Engineer: The target is an SGNH domain-containing protein from Desulfobacterales.

Target sequence: MKLPDLSGLTREILEKRRLACLAISEKAVREHPREFHEIKRLLNYVLSNPIDIDRYFCTACTLAKLLDHMGKGTLFYHYYYENIHPNQFGRARYFRFMCRDLLEQINDLNQWRASRCKLVLIK

Starting minibinder: GKSLMEEIEEFWAEEKKKVIEQKKKDYLKKVANGDDTPETKEAYLASLKKFKKQSKESQKEIKEILSN

The predicted pose of the binder on its target:
Amino acid sequence: MKLPDLSGLTREILEKRRLACLAISEKAVREHPREFHEIKRLLNYVLSNPIDIDRYFCTACTLAKLLDHMGKGTLFYHYYYENIHPNQFGRARYFRFMCRDLLEQINDLNQWRASRCKLVLIK
Amino acid sequence: GKSLMEEIEEFWAEEKKKVIEQKKKDYLKKVANGDDTPETKEAYLASLKKFKKQSKESQKEIKEILSN
Repeated sequence: MKLPDLSGLTREILEKRRLACLAISEKAVREHPREFHEIKRLLNYVLSNPIDIDRYFCTACTLAKLLDHMGKGTLFYHYYYENIHPNQFGRARYFRFMCRDLLEQINDLNQWRASRCKLVLIK
Repeated sequence: GKSLMEEIEEFWAEEKKKVIEQKKKDYLKKVANGDDTPETKEAYLASLKKFKKQSKESQKEIKEILSN
């Protein structure tokens, strides 16, 4: 008897978790549209402006607070305490990489939202 | 309730205090290890001044971003 192929099951479980995270995150965006808008603006600011590591301090603090407001279970919360929190400021290279990764996940969220909703406007 | 900007400013102040205290702890550790020279003290003071200046500049930039 061959061992069952678990790779397909693992991918299915991971995809269900991703979809659940997207759904929770979309609800959080509806509930916190101002925070979501400012998160996107600050991420673009960071990625467009190579500045000294010490000047990212307030940006990182601001992002951490905004990400906290989005709530647990969202794609935003993962970055709050482990990646973008101000205590990680001495890791400026990680800060910029994590900002890029978060923006990519937001782009995935927006594509998913667009495929499900025709004219949902974000305030 | 506090406004979002008020919460952010309070968080800035809290985290700024932590950074300043850590810089002080790092300097005092060097002193305790025998690195108590004018050059070490001047480096500490310069680091503190740079952080305070750049934090103030960053606060202004972020306030402008969030106000638009």

Analyst: All the structures and binding effects here come from computation rather than measurement.

Engineer: Tell me whether I65W affects how the binder binds the target.

Analyst: It doesn't appear to in the prediction, so the starting design remains the reference. Ile65, on the binder's second helix, rests against target Arg41, Leu42 and Tyr45, and its backbone hydrogen-bonds to Arg41. Tryptophan keeps all of that except Leu42, while elsewhere binder Lys50 loses its salt bridge to target Asp52. The larger ring seems tolerated without adding anything.

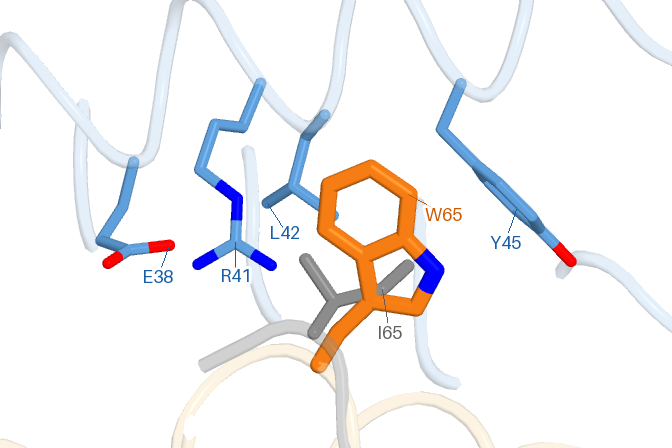
The I65W edit, with the old side chain in gray, the new one in orange, and target Glu38, Arg41, Leu42 and Tyr45 in blue. These views use one predicted model apiece and draw its polar contacts as dashes; the text goes by what most predictions agree on, which may be fewer bonds.

Engineer: Weaker or stronger: the binder with Q54N?

Analyst: Neither, as modelled, and the reference stays. Gln54, on the second helix, hydrogen-bonds to target Asp52 and lies against Asp52 and Asp54. The shorter asparagine gives up Asp52 and touches target Asp54 and Arg55, which suggests that the hydrogen bond is dispensable.

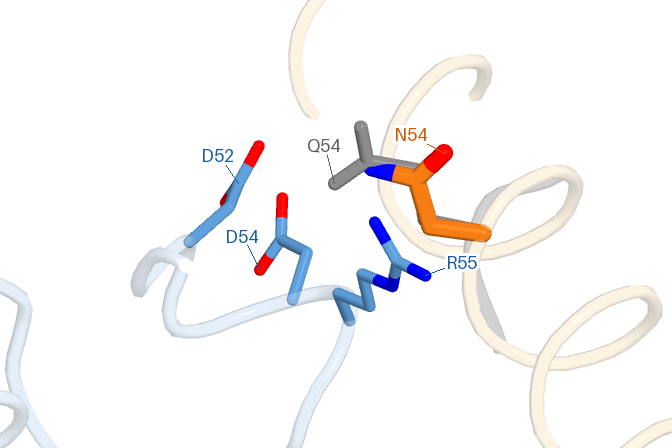
Q54N beside target Asp52, Asp54 and Arg55.

Engineer: What verdict would you give E7M, K50L, F51L and E61S together?

Analyst: Very unfavourable; predicted binding falls sharply, and the variant is dropped. In the reference, binder Glu7 hydrogen-bonds to target His69, Lys50 pairs with target Asp52, and Phe51 leans on target Phe57. Binder Glu61 has a hydrogen bond to target Tyr45 and a salt bridge to Arg55. The variant cannot be placed reliably on the target. Removing those charged partners may contribute, but no single edit can be blamed.

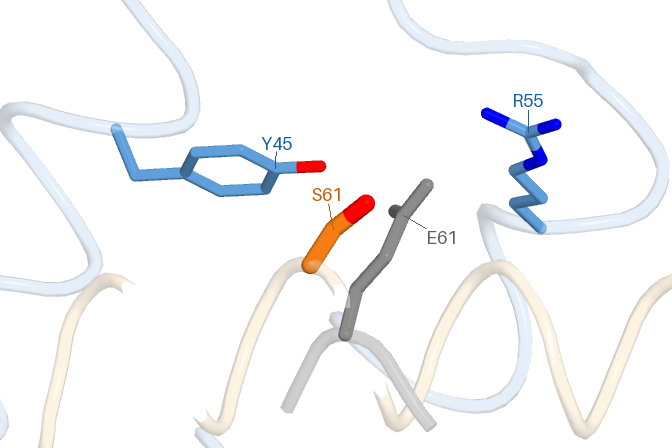
E61S with target Tyr45 and Arg55.

Engineer: Is N68W likely to strengthen binding?

Analyst: Yes, the prediction improves, and this variant becomes the reference. Asn68, in the loop at the binder's end, only grazes target Arg41, and tryptophan only grazes Glu38, so its own contacts don't explain the gain. Elsewhere, binder Ile8 now meets target Leu66, and binder Leu66 meets target Leu42, while Trp12 loses target Cys61 and Lys50 its bridge to target Asp52. The benefit may come from altered packing along the helices.

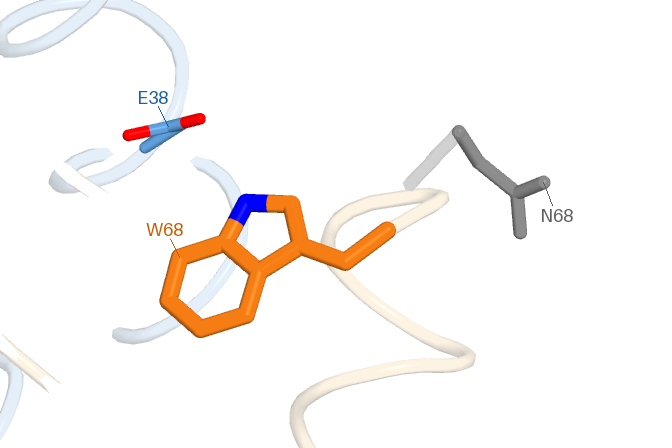
N68W near target Glu38, with the old binder laid onto the new pose.

Engineer: Suppose someone swaps in F51Y. Is that an upgrade for binding?

Analyst: No, a large predicted downgrade, and the reference keeps Phe51. That second-helix ring sits against target Phe57, whereas with tyrosine no dependable bound arrangement emerges. Tyrosine adds only a hydroxyl, which may be hard to accommodate among these particular neighbours, but there are no contacts to confirm that.

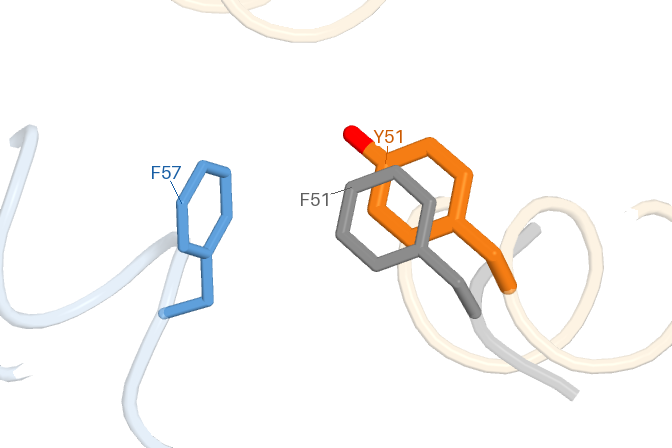
F51Y next to target Phe57.

Engineer: Tell me whether Q54A affects binding.

Analyst: It isn't predicted to, and the reference is unchanged. Binder Gln54 here touches target Asp54 and Arg55, and alanine retains only Asp54. Since most of the side chain can go at no apparent cost, glutamine probably contributes little.

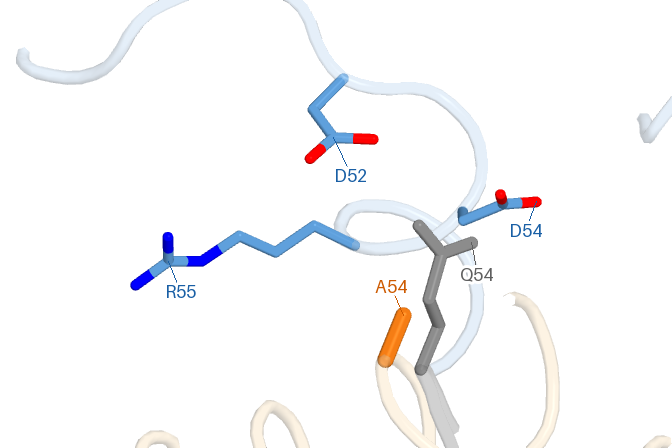
Q54A with target Asp52, Asp54 and Arg55.

Engineer: Weaker or stronger: the binder with L4Y, E15M, S58Q and I65D?

Analyst: Much weaker in the prediction, so none is kept. On the binder's first helix, Leu4 contacts target Glu35 and Leu66, and Glu15 contacts target Phe57 and Cys61. On the second, Ser58 hydrogen-bonds to the backbone of target Arg55 and touches Cys58, while Ile65 lies against target Tyr45. The variant's placement is uncertain. Glutamine could crowd the serine's site, and aspartate could be a poor partner for an aromatic ring, but the effects can't be separated.

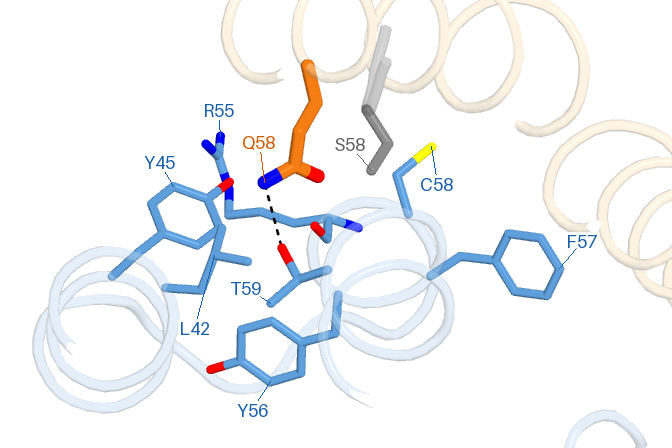
S58Q among target residues including Tyr45, Arg55, Cys58 and Thr59.

Engineer: What verdict would you give E57D?

Analyst: Neutral; computed binding is flat, and Glu57 stays. This second-helix residue just brushes target Arg55. Aspartate keeps the charge but has less reach and makes no lasting contact, so there seems to be little to lose.

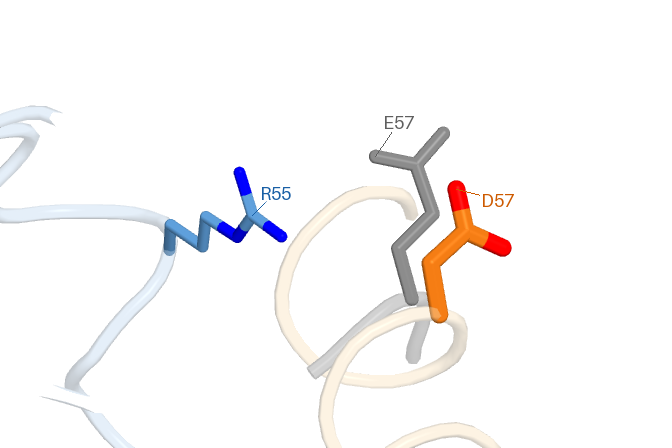
E57D near target Arg55.

Engineer: Is L66W likely to strengthen binding?

Analyst: No, it is predicted to weaken it, and is set aside. Binder Leu66, near the end of the second helix, nestles against target Glu38 and Leu42. Tryptophan keeps Glu38, reaches target Arg34 and Leu66, and makes a backbone hydrogen bond to Arg34. However, it leaves Leu42, and binder Ile8 loses target Leu66. The bulky ring may disturb the fit more than its new contacts repay.

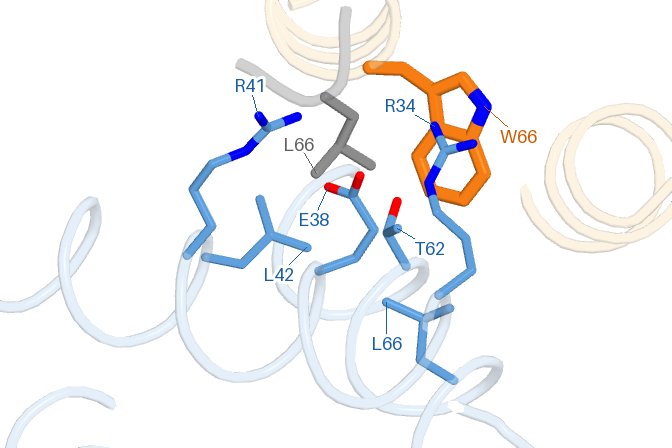
L66W with target Arg34, Glu38, Leu42 and Leu66.

Engineer: Suppose someone swaps in L66Q. Is that an upgrade?

Analyst: No, a steep downgrade as modelled, so leucine stays. With glutamine replacing the leucine against target Glu38 and Leu42, the binder has no trustworthy position on the target. Glutamine is fairly close in size but polar, which suggests that this site needs nonpolar character as well as a suitable shape.

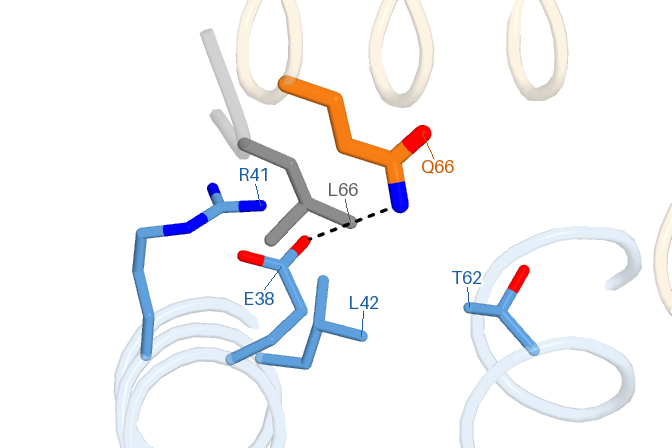
L66Q with target Glu38, Arg41, Leu42 and Thr62.

Engineer: Tell me whether I65R affects binding.

Analyst: It seems to: predicted binding weakens, and the reference holds. Binder Ile65 has a backbone hydrogen bond to target Arg41 and packing against Tyr45. Arginine loses both and brings its positive charge close to Arg41, so repulsion is a plausible cause. Binder Ile8 and Leu66 also lose target Leu66 and Leu42, respectively. New contacts from Trp12 to target Cys61 and from Trp68 to target Arg34 apparently don't compensate.

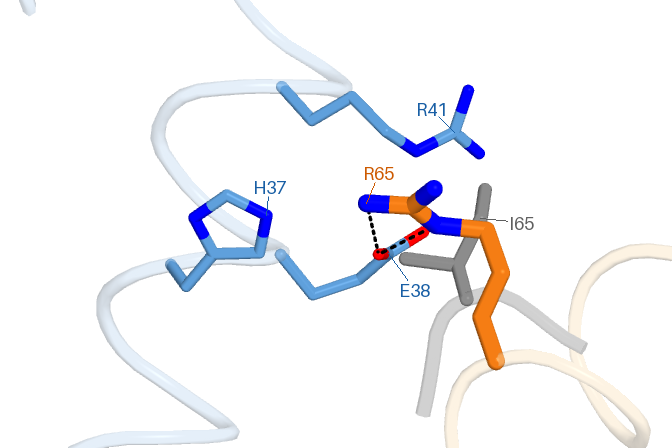
I65R near target His37, Glu38 and Arg41, with the old binder laid onto the new pose.

Engineer: Weaker or stronger: the binder with E7L, W12I, F51M and E61I?

Analyst: Far weaker, by the prediction, and it is discarded. Trp12, on the binder's first helix, lies over target Cys58 and hydrogen-bonds to its backbone and to Thr62. Binder Glu7 bonds with target Lys65 and His69, Glu61 with target Tyr45 and Arg55, and Phe51 touches target Phe57. Leucine and isoleucine side chains cannot form those hydrogen bonds or salt bridges. That may matter, but the variant gives no reliable complex and isolates no edit.

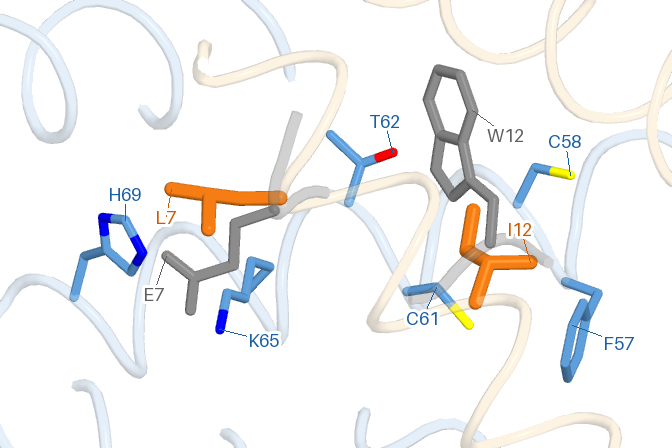
W12I and E7L with target Cys58, Thr62, Lys65 and His69.

Engineer: What verdict would you give L4F, E7A, E61Q and I62K?

Analyst: Strongly unfavourable; expected binding drops a long way, and the reference stands. Binder Leu4, against target Glu35 and Leu66, grows bulkier, while Glu7 and Glu61 lose the charges that pair with target Lys65 and Arg55. Binder Ile62, against target Cys58 and Thr59, becomes a long, charged residue. A more positive binder may suit this face poorly, though the complex is too uncertain to show why it fares badly.

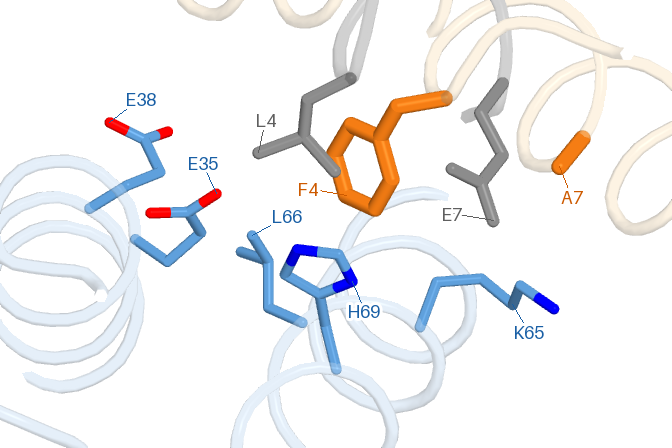
L4F and E7A with target Glu35, Lys65, Leu66 and His69.

Engineer: Are F11Y, I62Y, I65K and L66M together likely to strengthen binding?

Analyst: No, they weaken it in the prediction and aren't carried forward. At binder position 11, tyrosine keeps target Cys61 and Lys65 and trades Pro86 for a hydrogen bond to His85. Binder Tyr62 leaves target Cys58 and Thr59 for Leu42 and Thr62, and hydrogen-bonds to Glu38. But binder Lys65 holds no steady contact, and Met66 merely skims target Glu38 and Arg41. Lost packing at the helix end may outweigh the new bonds.

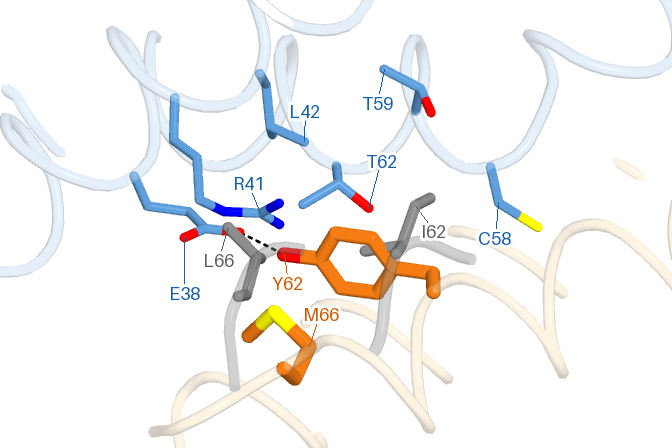
I62Y and L66M with target Glu38, Arg41, Leu42, Cys58, Thr59 and Thr62.

Engineer: Suppose someone swaps in F11L, K50H, Q54A and I62N. Is that an upgrade?

Analyst: Yes, a predicted upgrade, and it becomes the reference. Binder Asn62 keeps isoleucine's contacts with target Cys58 and Thr59 and adds hydrogen bonds to Thr59 and Thr62, whose hydroxyls suit a small amide. Binder His50 replaces lysine's salt bridge to target Asp54 with hydrogen bonds to Asp52 and Asp54. Leu11 keeps target Cys61 and exchanges Lys65 and Pro86 for Tyr81, while Ala54, neutral alone, still touches target Asp54.

Elsewhere, binder Leu66 shifts from target Leu42 to Thr62, and Glu7 loses its bond to target His69. The new hydrogen bonds plausibly help, but the credit belongs to the set.

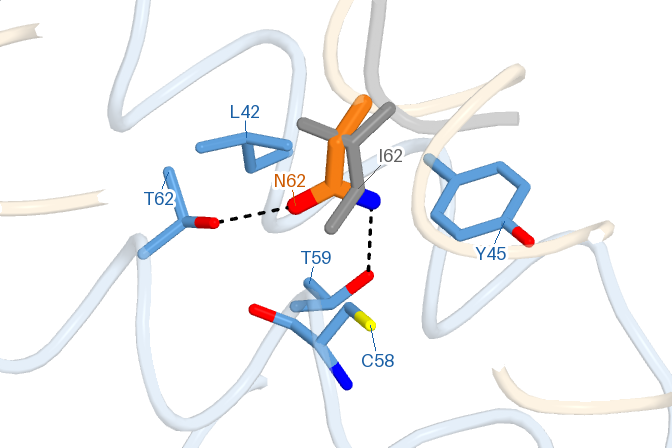
I62N with target Leu42, Tyr45, Cys58, Thr59 and Thr62.

Engineer: Tell me whether F51Y affects binding in this reference.

Analyst: It seems to: predicted binding improves, and the edit is kept. Tyrosine touches target Asp54 and Phe57 just as phenylalanine does, so its own contacts don't explain the gain. Binder Lys23 gains a salt bridge to target Asp54, His50 settles against target Asp52, and Asn62 reaches target Leu42, though the first helix sheds some packing. The same edit is very harmful in the earlier reference, so the intervening edits, perhaps those nearby at 50 and 54, appear to change what fits here.

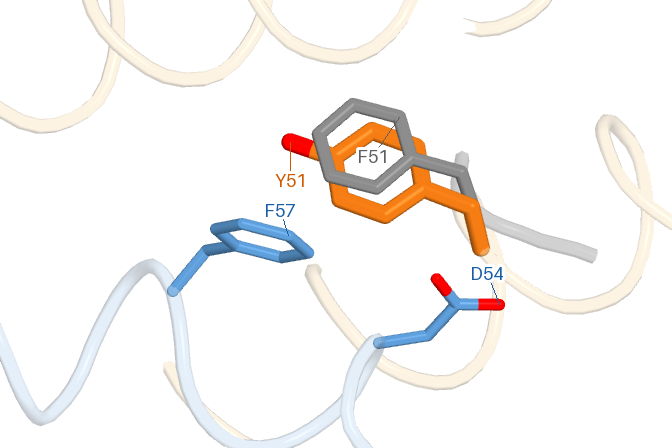
F51Y beside target Asp54 and Phe57.

Engineer: Which design is best overall?

Analyst: That last variant, which carries F11L, K50H, F51Y, Q54A, I62N and N68W. It is predicted to bind far better than the start, and its interface is modelled with confidence.

Final sequence: GKSLMEEIEELWAEEKKKVIEQKKKDYLKKVANGDDTPETKEAYLASLKHYKKASKESQKENKEILSW

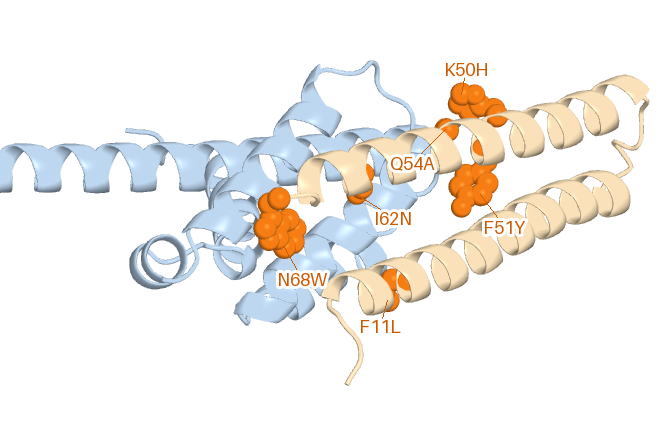
The whole final complex, with the target in pale blue, the binder in pale orange, and side chains that differ from the start as orange spheres.

Engineer: What does this target want from a binder?

Analyst: The predictions favor a first helix that covers target Phe57, Cys58, Cys61, Thr62 and Lys65, with nonpolar Ile8, Leu11 and Val19, a hydrogen-bonding Trp12 and an acidic Glu7. On the second helix, they favor a small amide at 62 facing the target's threonines, and histidine at 50 facing its Asp52 and Asp54. These preferences rest on contacts and combined edits. Single edits support leucine at binder position 66, a hydrophobic residue at 65 and tryptophan at 68. Tyrosine at 51 helps only in the later setting, while 54 and 57 tolerate shorter side chains.

The predictions disfavor positive charge at binder position 65 beside target Arg41, a bulky or polar residue at 66, and combinations that strip the charges from binder Glu7 and Glu61.